# A helical binder on the face of a MOB1A-like protein

We begin with the surface the binder covers. The target is a MOB kinase activator-like 1 A protein from Tritrichomonadida; MOB proteins are best known as partners of kinases. The covered face is built mostly from helices, with loops along its rim. Greasy side chains form its floor, lysines are scattered among them, and one loop offers polar backbone. The binder is a small protein of three helices. A caution before we start: everything here, shapes and outcomes alike, is computed from structure predictions, and nothing has been measured.

Target sequence: MAPKRRTKNAVMTVMCDKTAKILVKKYSRLENVKGDHLDIDYEKITMEKPANLTNDDWLIVTLVDFLHRVELLYSSCSLFCTSDTCPMFNAGPHYKYFWDDSDSPTPIQVSAPEYFSYLKRFIKRNLQDPNIIPGKSGEKLNEDALSTLKMCYRRLFRILAHLYVCHFQNISSIQEPNVVEIMNTILTHYTKFALAQGMIDLPDLEMLSPVFAAINKDSGNPLCPVYENVKSQ

Starting binder sequence: MDDIDIEDLEEMFEEIKYYAKENGIYLPFLEDAVENLLKELKEKGDVDEEIKEQILQLFMYAASFIDFLASDD

Predicted structure:
């Protein structure tokens, strides 16, 4: 039974050929793949707020953009990250994660694919509920909404943490594209943004300390900026 | 690097709005931001590459939002 992917056709099918090619090319640059035409400063694009968005709106759109990038990354791992190989979602023996929301009286054990499915539904539900996240332009988020966004950021980071801790050897064998470089780019942009915005805390990053140390050691690599906040704690 | 003018950006914006509407999705804060930047770009005469980059970033955000909300669970 072939999987149905509504998202692969959503924006592209209604756009004219020229517009679709521009947007596809833009997405390809987010993977940070070298080519003759890649001269856009991705750090500037991802770390500078567009002037006409409030900071709160920027947190919302950046979460969805980051989720999209993580989803694409995770799809490349579907052959080795399954309910059979990862029946208990974790980022190592000291970081086991149950799914916890208001729909269940107690946290439940979930596989890695199940956790990501629950997380995607959780994010979508909250973005569509005006009692949680208002849909009006320029409206300031209250403390409950900001707490919900922080939970989304923290839980989404756990997907990255799982891939590094549990699947790095398999991921490192994928060379076309270089999935490790894509994953490091996503981690770098996410952690820099989320730390600066208070959407994640240094203890949440603990299990990836060896990864951050390795990235920081390669200080001349444009894909691996120095993480001073992680180091200084 | 890409030779994108204001007409290209306006066409892309109309297609994104159309696709959002076809999926029952309304993104007022992104639409307002793009409209304001397009207005500023027209006033400055289609030479401000920083404004064009911000518009393209907003299109990327909008595309991600529409794809996510329109996707099956």
């Amino acid at each position: 039974m072939a999987p149905k992917r509504r998202t692969k056709n959503a924006v592209m099918t209604v756009m004219c050929d020229k517009t679709a090619k521009i947007l596809v090319k833009k997405y390809s640059r987010l993977e940070n793949v070298k080519g003759d035409h890649l001269d856009i400063d991705y750090e500037k694009i991802t770390m500078e707020k567009p002037a006409n968005l409030t900071n709160d709106d920027w947190l919302i759109v950046t979460l969805v953009d980051f989720l999209h990038r993580v989803e694409l990354l995770y799809s490349s791992c579907s052959l080795f990250c399954t309910s059979d190989t990862c029946p208990m979602f974790n980022a190592g023996p000291h970081y086991k994660y149950f799914w916890d929301d208001s729909d269940s009286p107690t946290p439940i054990q979930v596989s890695a694919p199940e956790y990501f499915s629950y997380l995607k539904r959780f994010i979508k539900r909250n973005l569509q509920d005006p009692n949680i996240i208002p849909g009006k332009s320029g409206e300031k988020l209250n403390e409950d909404a900001l707490s919900t966004l922080k939970m989304c950021y923290r839980r989404l980071f756990r997907i990255l943490a799982h891939l590094y801790v549990c699947h790095f050897q398999n991921i490192s064998s994928i060379q076309e594209p270089n999935v490790v470089e894509i994953m490091n780019t996503i981690l770098t942009h996410y952690t820099k943004f989320a730390l600066a915005q208070g959407m994640i805390d240094l203890p949440d990053l603990e299990m990836l300390s060896p990864v951050f140390a390795a990235i920081n050691k390669d200080s001349g690599n444009p894909l691996c900026p120095v993480y001073e906040n992680v180091k200084s704690q | 690097m890409d030779d994108i003018d204001i007409e290209d950006l306006e066409e892309m914006f109309e297609e994104i709005k159309y696709y959002a509407k076809e999926n029952g999705i309304y993104l007022p804060f992104l639409e307002d931001a793009v409209e304001n930047l397009l207005k500023e770009l027209k006033e400055k005469g289609d030479v401000d590459e920083e404004i064009k980059e911000q518009i393209l970033q907003l299109f990327m955000y909008a595309a991600s939002f529409i794809d996510f909300l329109a996707s099956d669970d």

Here is how the starting binder sits, in the model. Helix 1 runs along target V11, V14, K18 and T19. Helix 2 places F29 against target D57 and V61, and its L37 near target N52. Helix 3 carries much of the greasy contact: F65 and F68 sit among target V64, L67, I123 and L127, while Y61 hydrogen-bonds to target W58. This binder is our first template, and each candidate is compared with the template of its moment.

## 1. M60L

The first mutation swaps one greasy side chain for another in helix 3. In the template, M60 lies against target K26 and Y27, and its backbone hydrogen-bonds to Y27.

Binding of the target by this binder after M60L is predicted to remain comparable, so the template stays. L60 keeps the K26 and Y27 packing and adds target L23, though the backbone bond is no longer seen. Leucine and methionine are similar in size and greasiness, which probably explains the small effect.

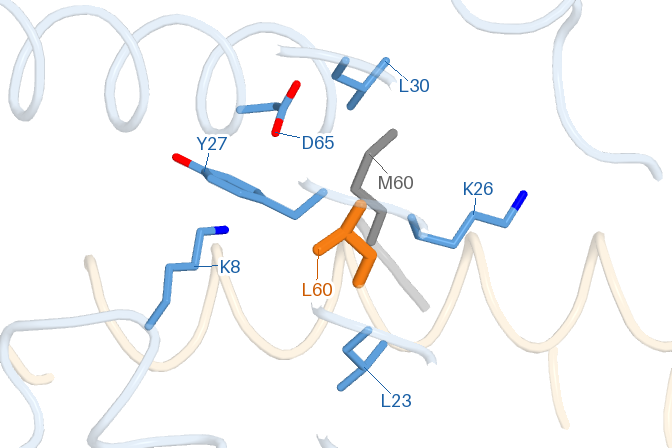
Close-up of M60L near target L23, K26 and Y27, with the old side chain in gray, the new one in orange and the target's residues in blue. In every panel, a dashed line is a polar contact in that particular model; the description keeps to bonds found in a majority of the models.

## 2. Y19F

Now helix 1. The template's Y19 rests on target V11 and V14, two greasy valines. The mutation removes only the ring's hydroxyl.

Y19F yields a binder that, compared to the template, is predicted to grip the target just as firmly. The template is kept. F19 rests on the same two valines, so the aromatic ring seems to do most of the work here, with the hydroxyl adding little.

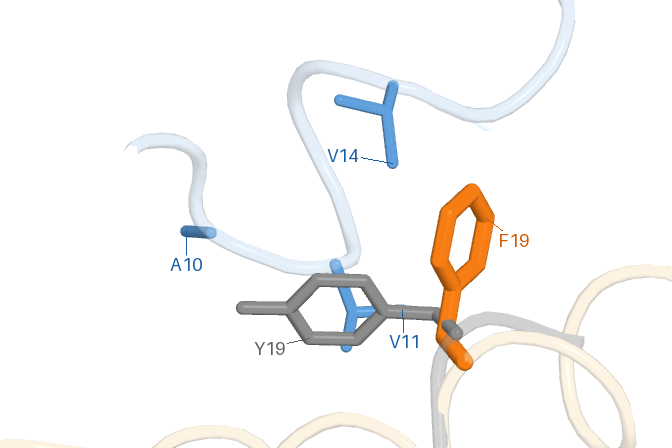
Close-up of Y19F beside target A10, V11 and V14.

## 3. F29L, L30V and L58F

This candidate carries three mutations. In helix 2, F29 packs against target D57, V61 and S137, while its neighbor L30 only grazes L53 and V61. In helix 3, L58 sits on target P50 and L53.

If the binder is given all three, it will likely bind the target much worse, and the template is unchanged. The model offers no placement reliable enough to read new contacts from. One possible reason is that all three alter the size or shape of greasy side chains at once, disturbing the fit, but nothing here tells us which one matters.

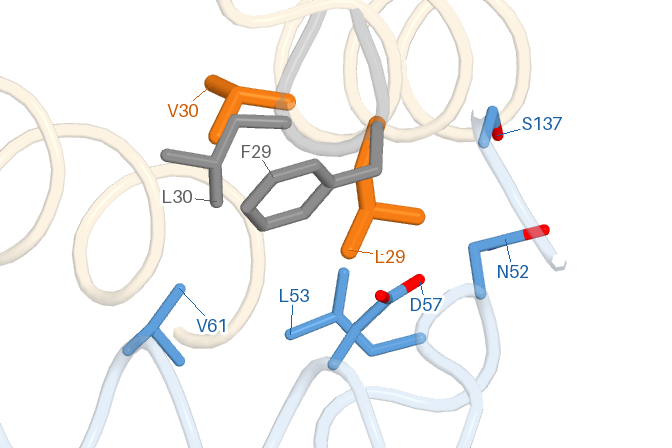
Close-up of F29L and L30V near target L53, D57, V61 and S137, with the variant laid onto the earlier design's pose.

## 4. L37Y, Q57H and L58H

Three mutations again. L37, in helix 2, packs on target N52. Q57, in helix 3, touches target I45 and P50, and its side chain hydrogen-bonds to the backbone of I45. L58 lies on P50 and L53.

In our computational screen, this trio is predicted to weaken binding, and we go back to the template. The binder shifts on the surface. Y37 still meets N52, but H57 keeps only I45 and H58 only P50. Nearby, Q54 loses its hydrogen bond to the backbone of target A51. The thinner contact around P50 and L53 may be to blame, though the three changes cannot be separated.

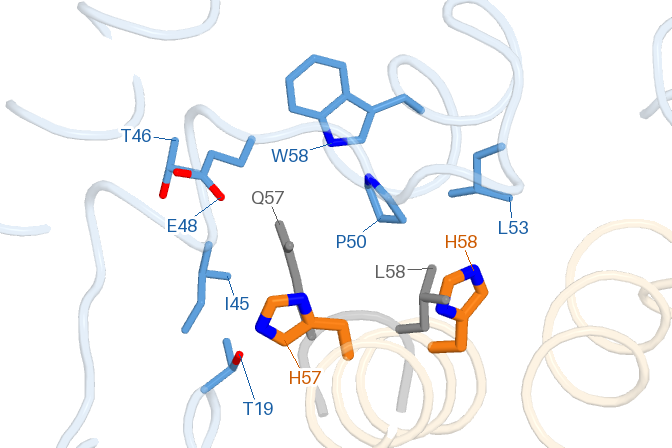
Close-up of Q57H and L58H near target I45, P50 and L53.

## 5. E50D

E50 stands at the edge of the interface in helix 3. It forms a salt bridge with target K44 and has the like charge of target E48 close by. The mutation keeps the negative charge on a shorter side chain.

Binding of the target by this binder after E50D is predicted to remain comparable; the template holds. D50 now only grazes K44, presumably because it is shorter. That the prediction hardly moves suggests this salt bridge contributes little.

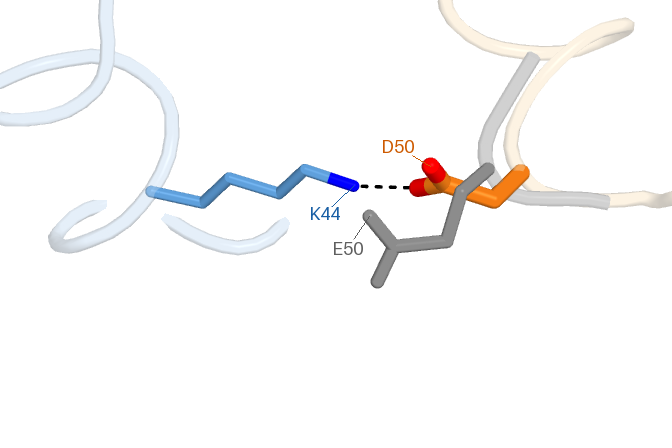
Close-up of E50D beside target K44.

## 6. F68D

F68, near the end of helix 3, is in the thick of the interface. It packs among target V64, L67, K120, I123, K124 and L127, and its backbone hydrogen-bonds to K124. The mutation puts a small, charged side chain in place of a large aromatic one.

F68D yields a binder that, compared to the template, is predicted to grip the target far less firmly. It is dropped. No dependable pose comes back, so there are no new contacts to describe. Two lysines nearby might seem to welcome an aspartate, but the likely problem is that a charged group cannot replace a ring among so many greasy neighbors.

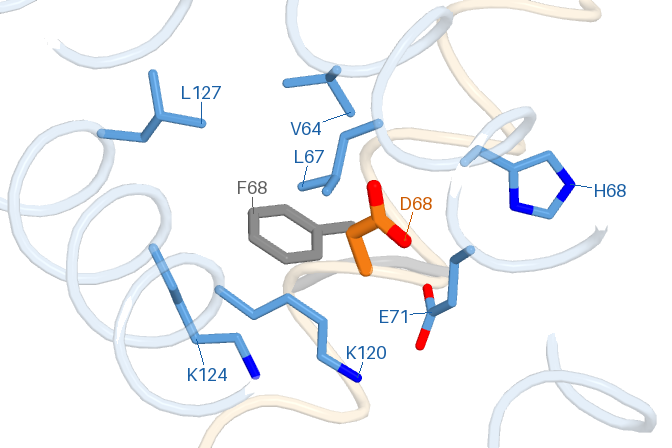
Close-up of F68D near target V64, L67, K120, K124 and L127, with the variant laid onto the earlier design's pose.

## 7. D8E, E11D and F29L

D8, in helix 1, forms a salt bridge with target K18. E11 lightly touches target C16 and T19. F29, in helix 2, packs on target D57, V61 and S137. All three change in this candidate.

If the binder is given these mutations, it will likely bind the target worse, so the template remains. E8 keeps the salt bridge with K18, while D11 loses its faint contacts. L29 still reaches D57 and S137 but no longer packs on V61. The smaller greasy surface at position 29 is a plausible cause, not an isolated one.

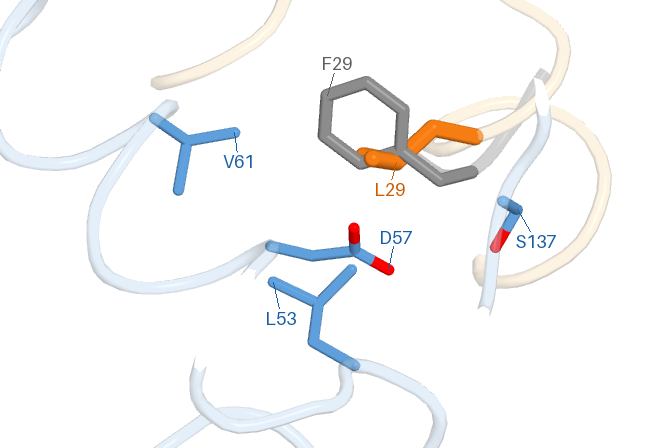
Close-up of F29L near target D57, V61 and S137.

## 8. L37N

One mutation, in helix 2. The template's L37 is greasy, yet its packing partner is target N52, a polar loop residue. Asparagine is smaller and can form hydrogen bonds.

In our computational screen, L37N is predicted to strengthen binding by a large margin. It becomes the new template, and N37 is carried forward. The new side chain hydrogen-bonds both to N52 and to the backbone of target A51, on which it also packs. Nearby, the binder's E40 gains a hydrogen bond to N52. The likely reason is simple: a polar side chain suits a polar stretch of loop better than a greasy one.

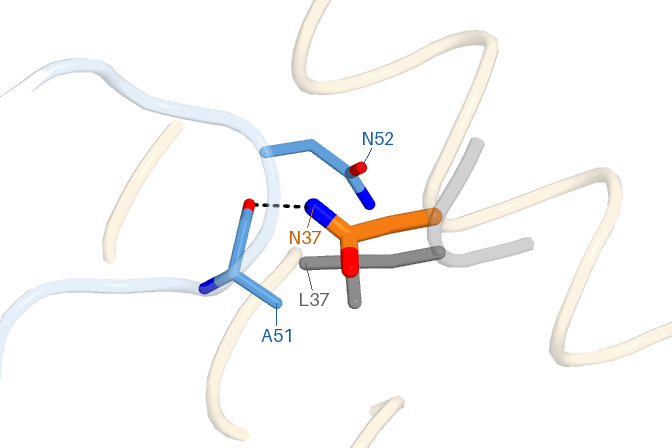
Close-up of L37N beside target A51 and N52.

## 9. M60E

We return to position 60, now with N37 in the background. M60 packs on target L23 and Y27. The mutation replaces it with a charged glutamate.

Binding of the target by this binder after M60E is predicted to remain comparable, and the N37 template stands. E60 makes only light contact with L23 and K26. Both leucine and glutamate are tolerated here, so this position probably carries little of the binding; the nearby positive charge of K26 may also soften the swap.

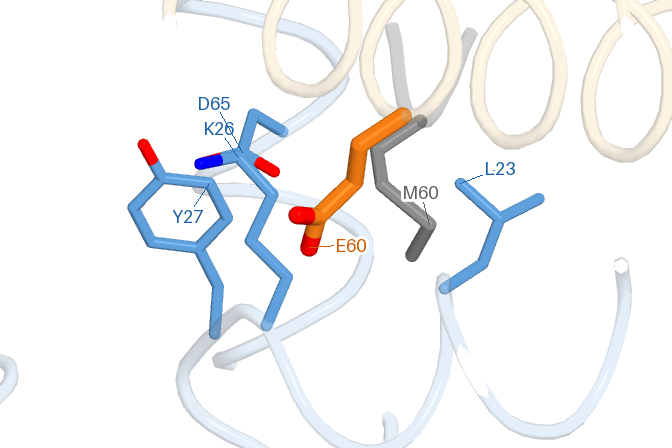
Close-up of M60E near target L23, K26 and Y27.

## 10. E22Q, N36K and A63V

E22, in helix 1, has no lasting contact with the target. N36, in helix 2, packs on target N52. A63, in helix 3, packs on target V11. Each is mutated here.

The triple mutation yields a binder that, compared to the template, is predicted to grip the target just as firmly. Nothing is carried forward. Q22 still meets nothing, K36 stays on N52, and V63 lightly touches V11, M15 and L23. With the main contacts little altered, a small effect is reasonable, though opposing effects could be hidden in the set.

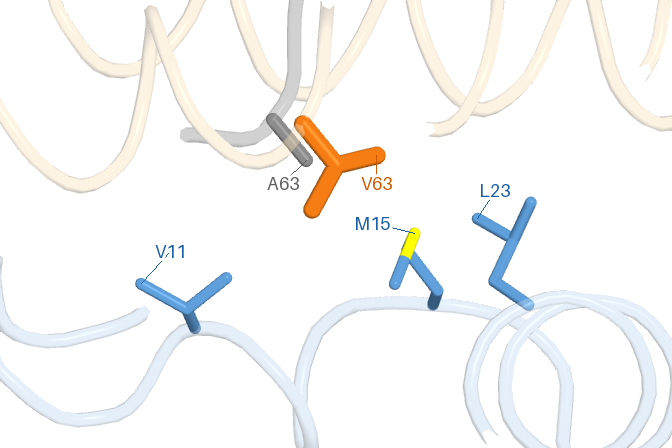
Close-up of A63V near target V11, M15 and L23.

## 11. S64W

S64, in helix 3, is small and only brushes target V64, D65 and H68. The mutation installs the largest side chain of all.

If the binder is given S64W, it will likely bind the target no differently. The template is kept. W64 packs on target Y27 and H68, which looks like a gain in contact, yet the prediction does not reward it. The contacts alone do not explain why.

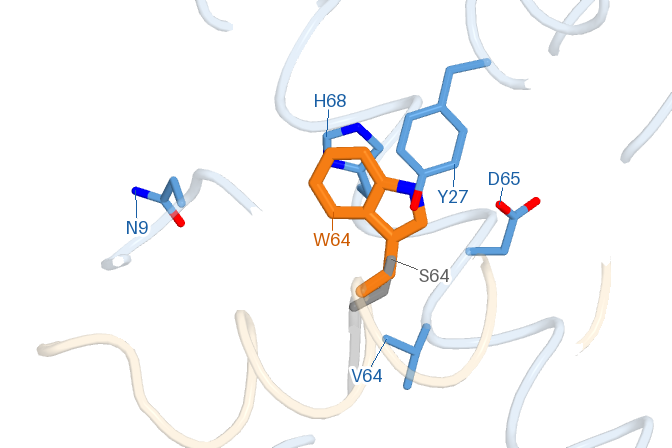
Close-up of S64W near target Y27, D65 and H68.

## 12. D3H, N37Q and D72N

This candidate changes N37, whose side chain hydrogen-bonds to target N52 and to the backbone of A51. It also changes two loop residues: D3, which grazes target K18, and D72, which grazes K4 and K124.

In our computational screen, the combination is predicted to leave binding unchanged, so N37 stays in the template. The pose shifts. Q37 packs on N52 but loses both hydrogen bonds, and H3 loses K18. Meanwhile the binder's Y26 settles on target Q128 and P130, and its backbone hydrogen-bonds to Q128. These new contacts may offset the losses.

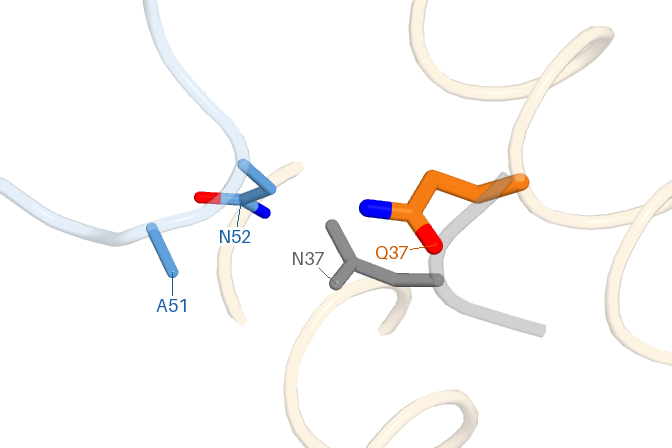
Close-up of N37Q beside target A51 and N52.

## 13. F29D, L30F and D67E

Helix 2 again, with one change in helix 3. F29 packs on target D57 and V61, L30 packs on V61, and D67 has light contacts around target V11.

Binding of the target by this binder after these three mutations is predicted to deteriorate sharply. The template survives. D29 hydrogen-bonds to target S137 and to the backbone of G138, but it also brings a negative charge close to that of D57. F30 merely grazes D57, and E67 has no lasting contact. Lost packing on V61 and repulsion from D57 are likely contributors, although the mutations are not tested apart.

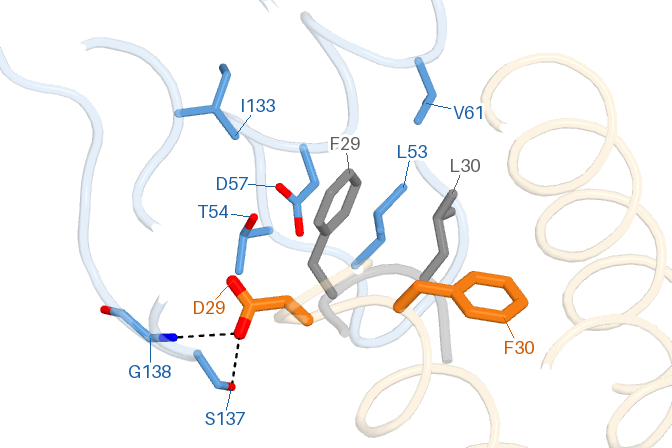
Close-up of F29D and L30F near target D57, V61, S137 and G138.

## 14. D3E, D8P and F68I

D3 grazes target K18, and D8 forms a salt bridge with it. F68 fills its greasy surroundings, from target V64 across to L127. All three mutate together.

This set yields a binder that, compared to the template, is predicted to grip the target just as firmly, and the template does not change. The pose shifts. E3 and P8 have no steady partner, so the K18 salt bridge is gone. I68 packs on target L67, H68 and K124, and its backbone keeps the bond to K124. Isoleucine is smaller than phenylalanine but still greasy, which may be why this position copes.

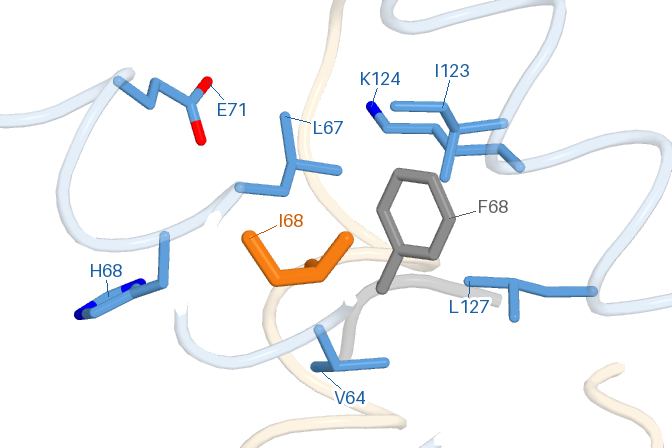
Close-up of F68I near target V64, L67, I123, K124 and L127.

## 15. E22Q, Q54D and S64N

E22 touches nothing lasting. Q54, in helix 3, packs on target P50 and hydrogen-bonds through its side chain to the backbone of A51. S64 brushes target V64, D65 and H68. All three are mutated.

If the binder is given these mutations, it will likely bind the target better. The set becomes the new template, so Q22, D54 and N64 now join N37. D54 keeps both of Q54's contacts, and Q22 still meets nothing. N64 hydrogen-bonds to target D65 and packs on H68. That polar match is the clearest new contact, but the improvement belongs to the trio until the mutations are tested singly.

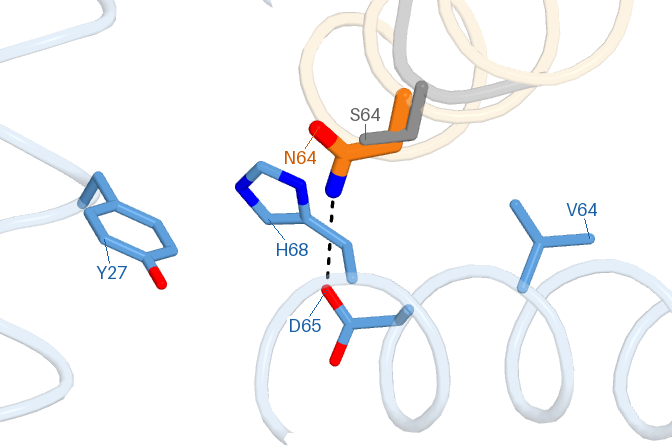
Close-up of S64N near target D65 and H68.

## 16. A63V

This mutation, seen earlier in company, now comes alone. A63 packs on target V11.

In our computational screen, A63V is predicted to leave binding unchanged, and alanine stays in the template. V63 only grazes target M15 and L23, and two helix 1 neighbors lose a contact each: I16 with M15, and Y19 with V14. Both side chains are small and greasy, so a modest effect is unsurprising.

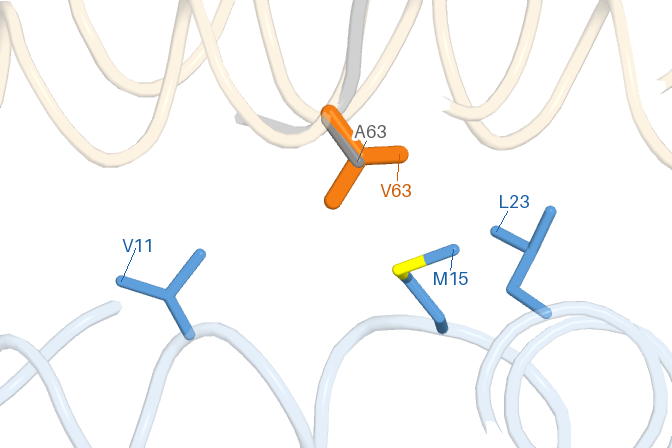
Close-up of A63V near target V11, M15 and L23.

## 17. E15G, N36H and L56M

E15, in helix 1, packs on target C16 and hydrogen-bonds to T19. N36 packs on target N52. L56, in helix 3, lightly touches I22, L23 and K26. The candidate changes all three.

Binding of the target by this binder after these mutations is predicted to remain comparable, so none is adopted. The pose shifts. G15, lacking a side chain, barely meets C16, H36 stays on N52, and M56 packs on target Y27. D8 also loses its salt bridge with K18. On paper the losses outnumber the gains, so the contacts do not account for the steady result.

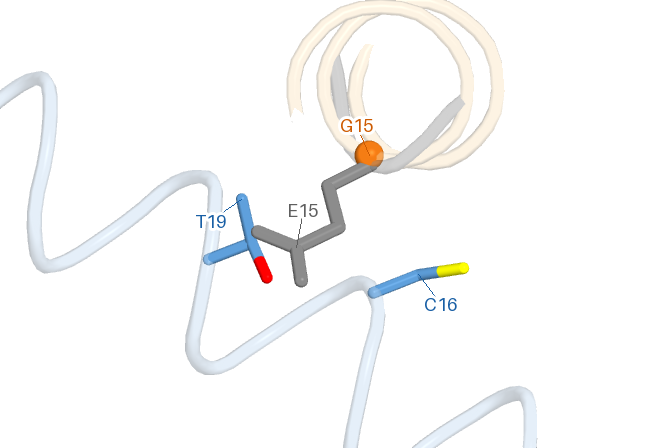
Close-up of E15G near target C16 and T19, with the old binder laid onto the new pose.

## The best design

The best design is the template after candidate 15, carrying E22Q, L37N, Q54D and S64N. It is predicted to bind far better than the starting binder, and its modelled interface is confident.

Best binder sequence: MDDIDIEDLEEMFEEIKYYAKQNGIYLPFLEDAVENNLKELKEKGDVDEEIKEDILQLFMYAANFIDFLASDD

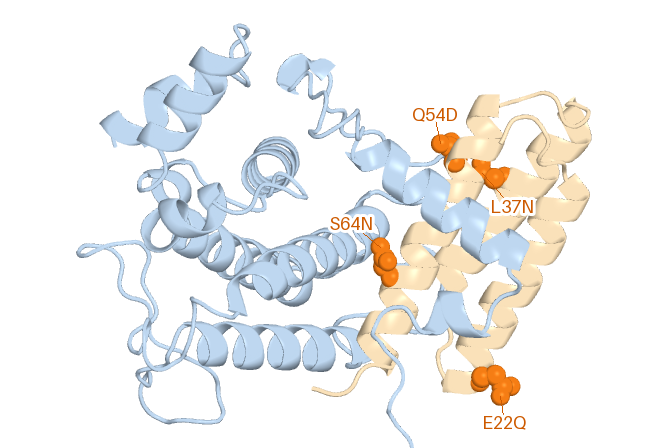
The whole final complex, with the target in pale blue, the binder in pale orange and the side chains that differ from the start as orange spheres.

## What this target wants from a binder

The predictions favor a greasy side chain at binder position 68, among target V64, L67, I123 and L127. Aspartate alone is strongly disfavored there, while isoleucine is tolerated, at least in company. At position 29, against target D57 and V61, they favor keeping phenylalanine. Every candidate that replaces it fares worse, though always alongside other mutations, and an acidic residue there also faces the charge of D57.

Around target A51 and N52, the predictions favor polar side chains that can hydrogen-bond. Asparagine at position 37 is the clearest lesson, since it is tested alone and brings a large predicted gain. Glutamine loses those bonds, yet its candidate holds level as the pose shifts. Next door, aspartate at 54 keeps its hold on A51 and P50, and asparagine at 64 finds target D65. Both arrive together with E22Q, so their separate worth is open.

Other positions look forgiving. Position 60 accepts leucine or glutamate, position 19 does without its hydroxyl, and position 63 takes valine. The salt bridges to target K44 and K18 also seem dispensable, the second with less certainty because D8P is never tried alone. Extra bulk is no sure route either: tryptophan at 64 touches more and gains nothing. What the predictions advise avoiding is charge buried among the greasy residues, and greasy side chains set against the polar loop.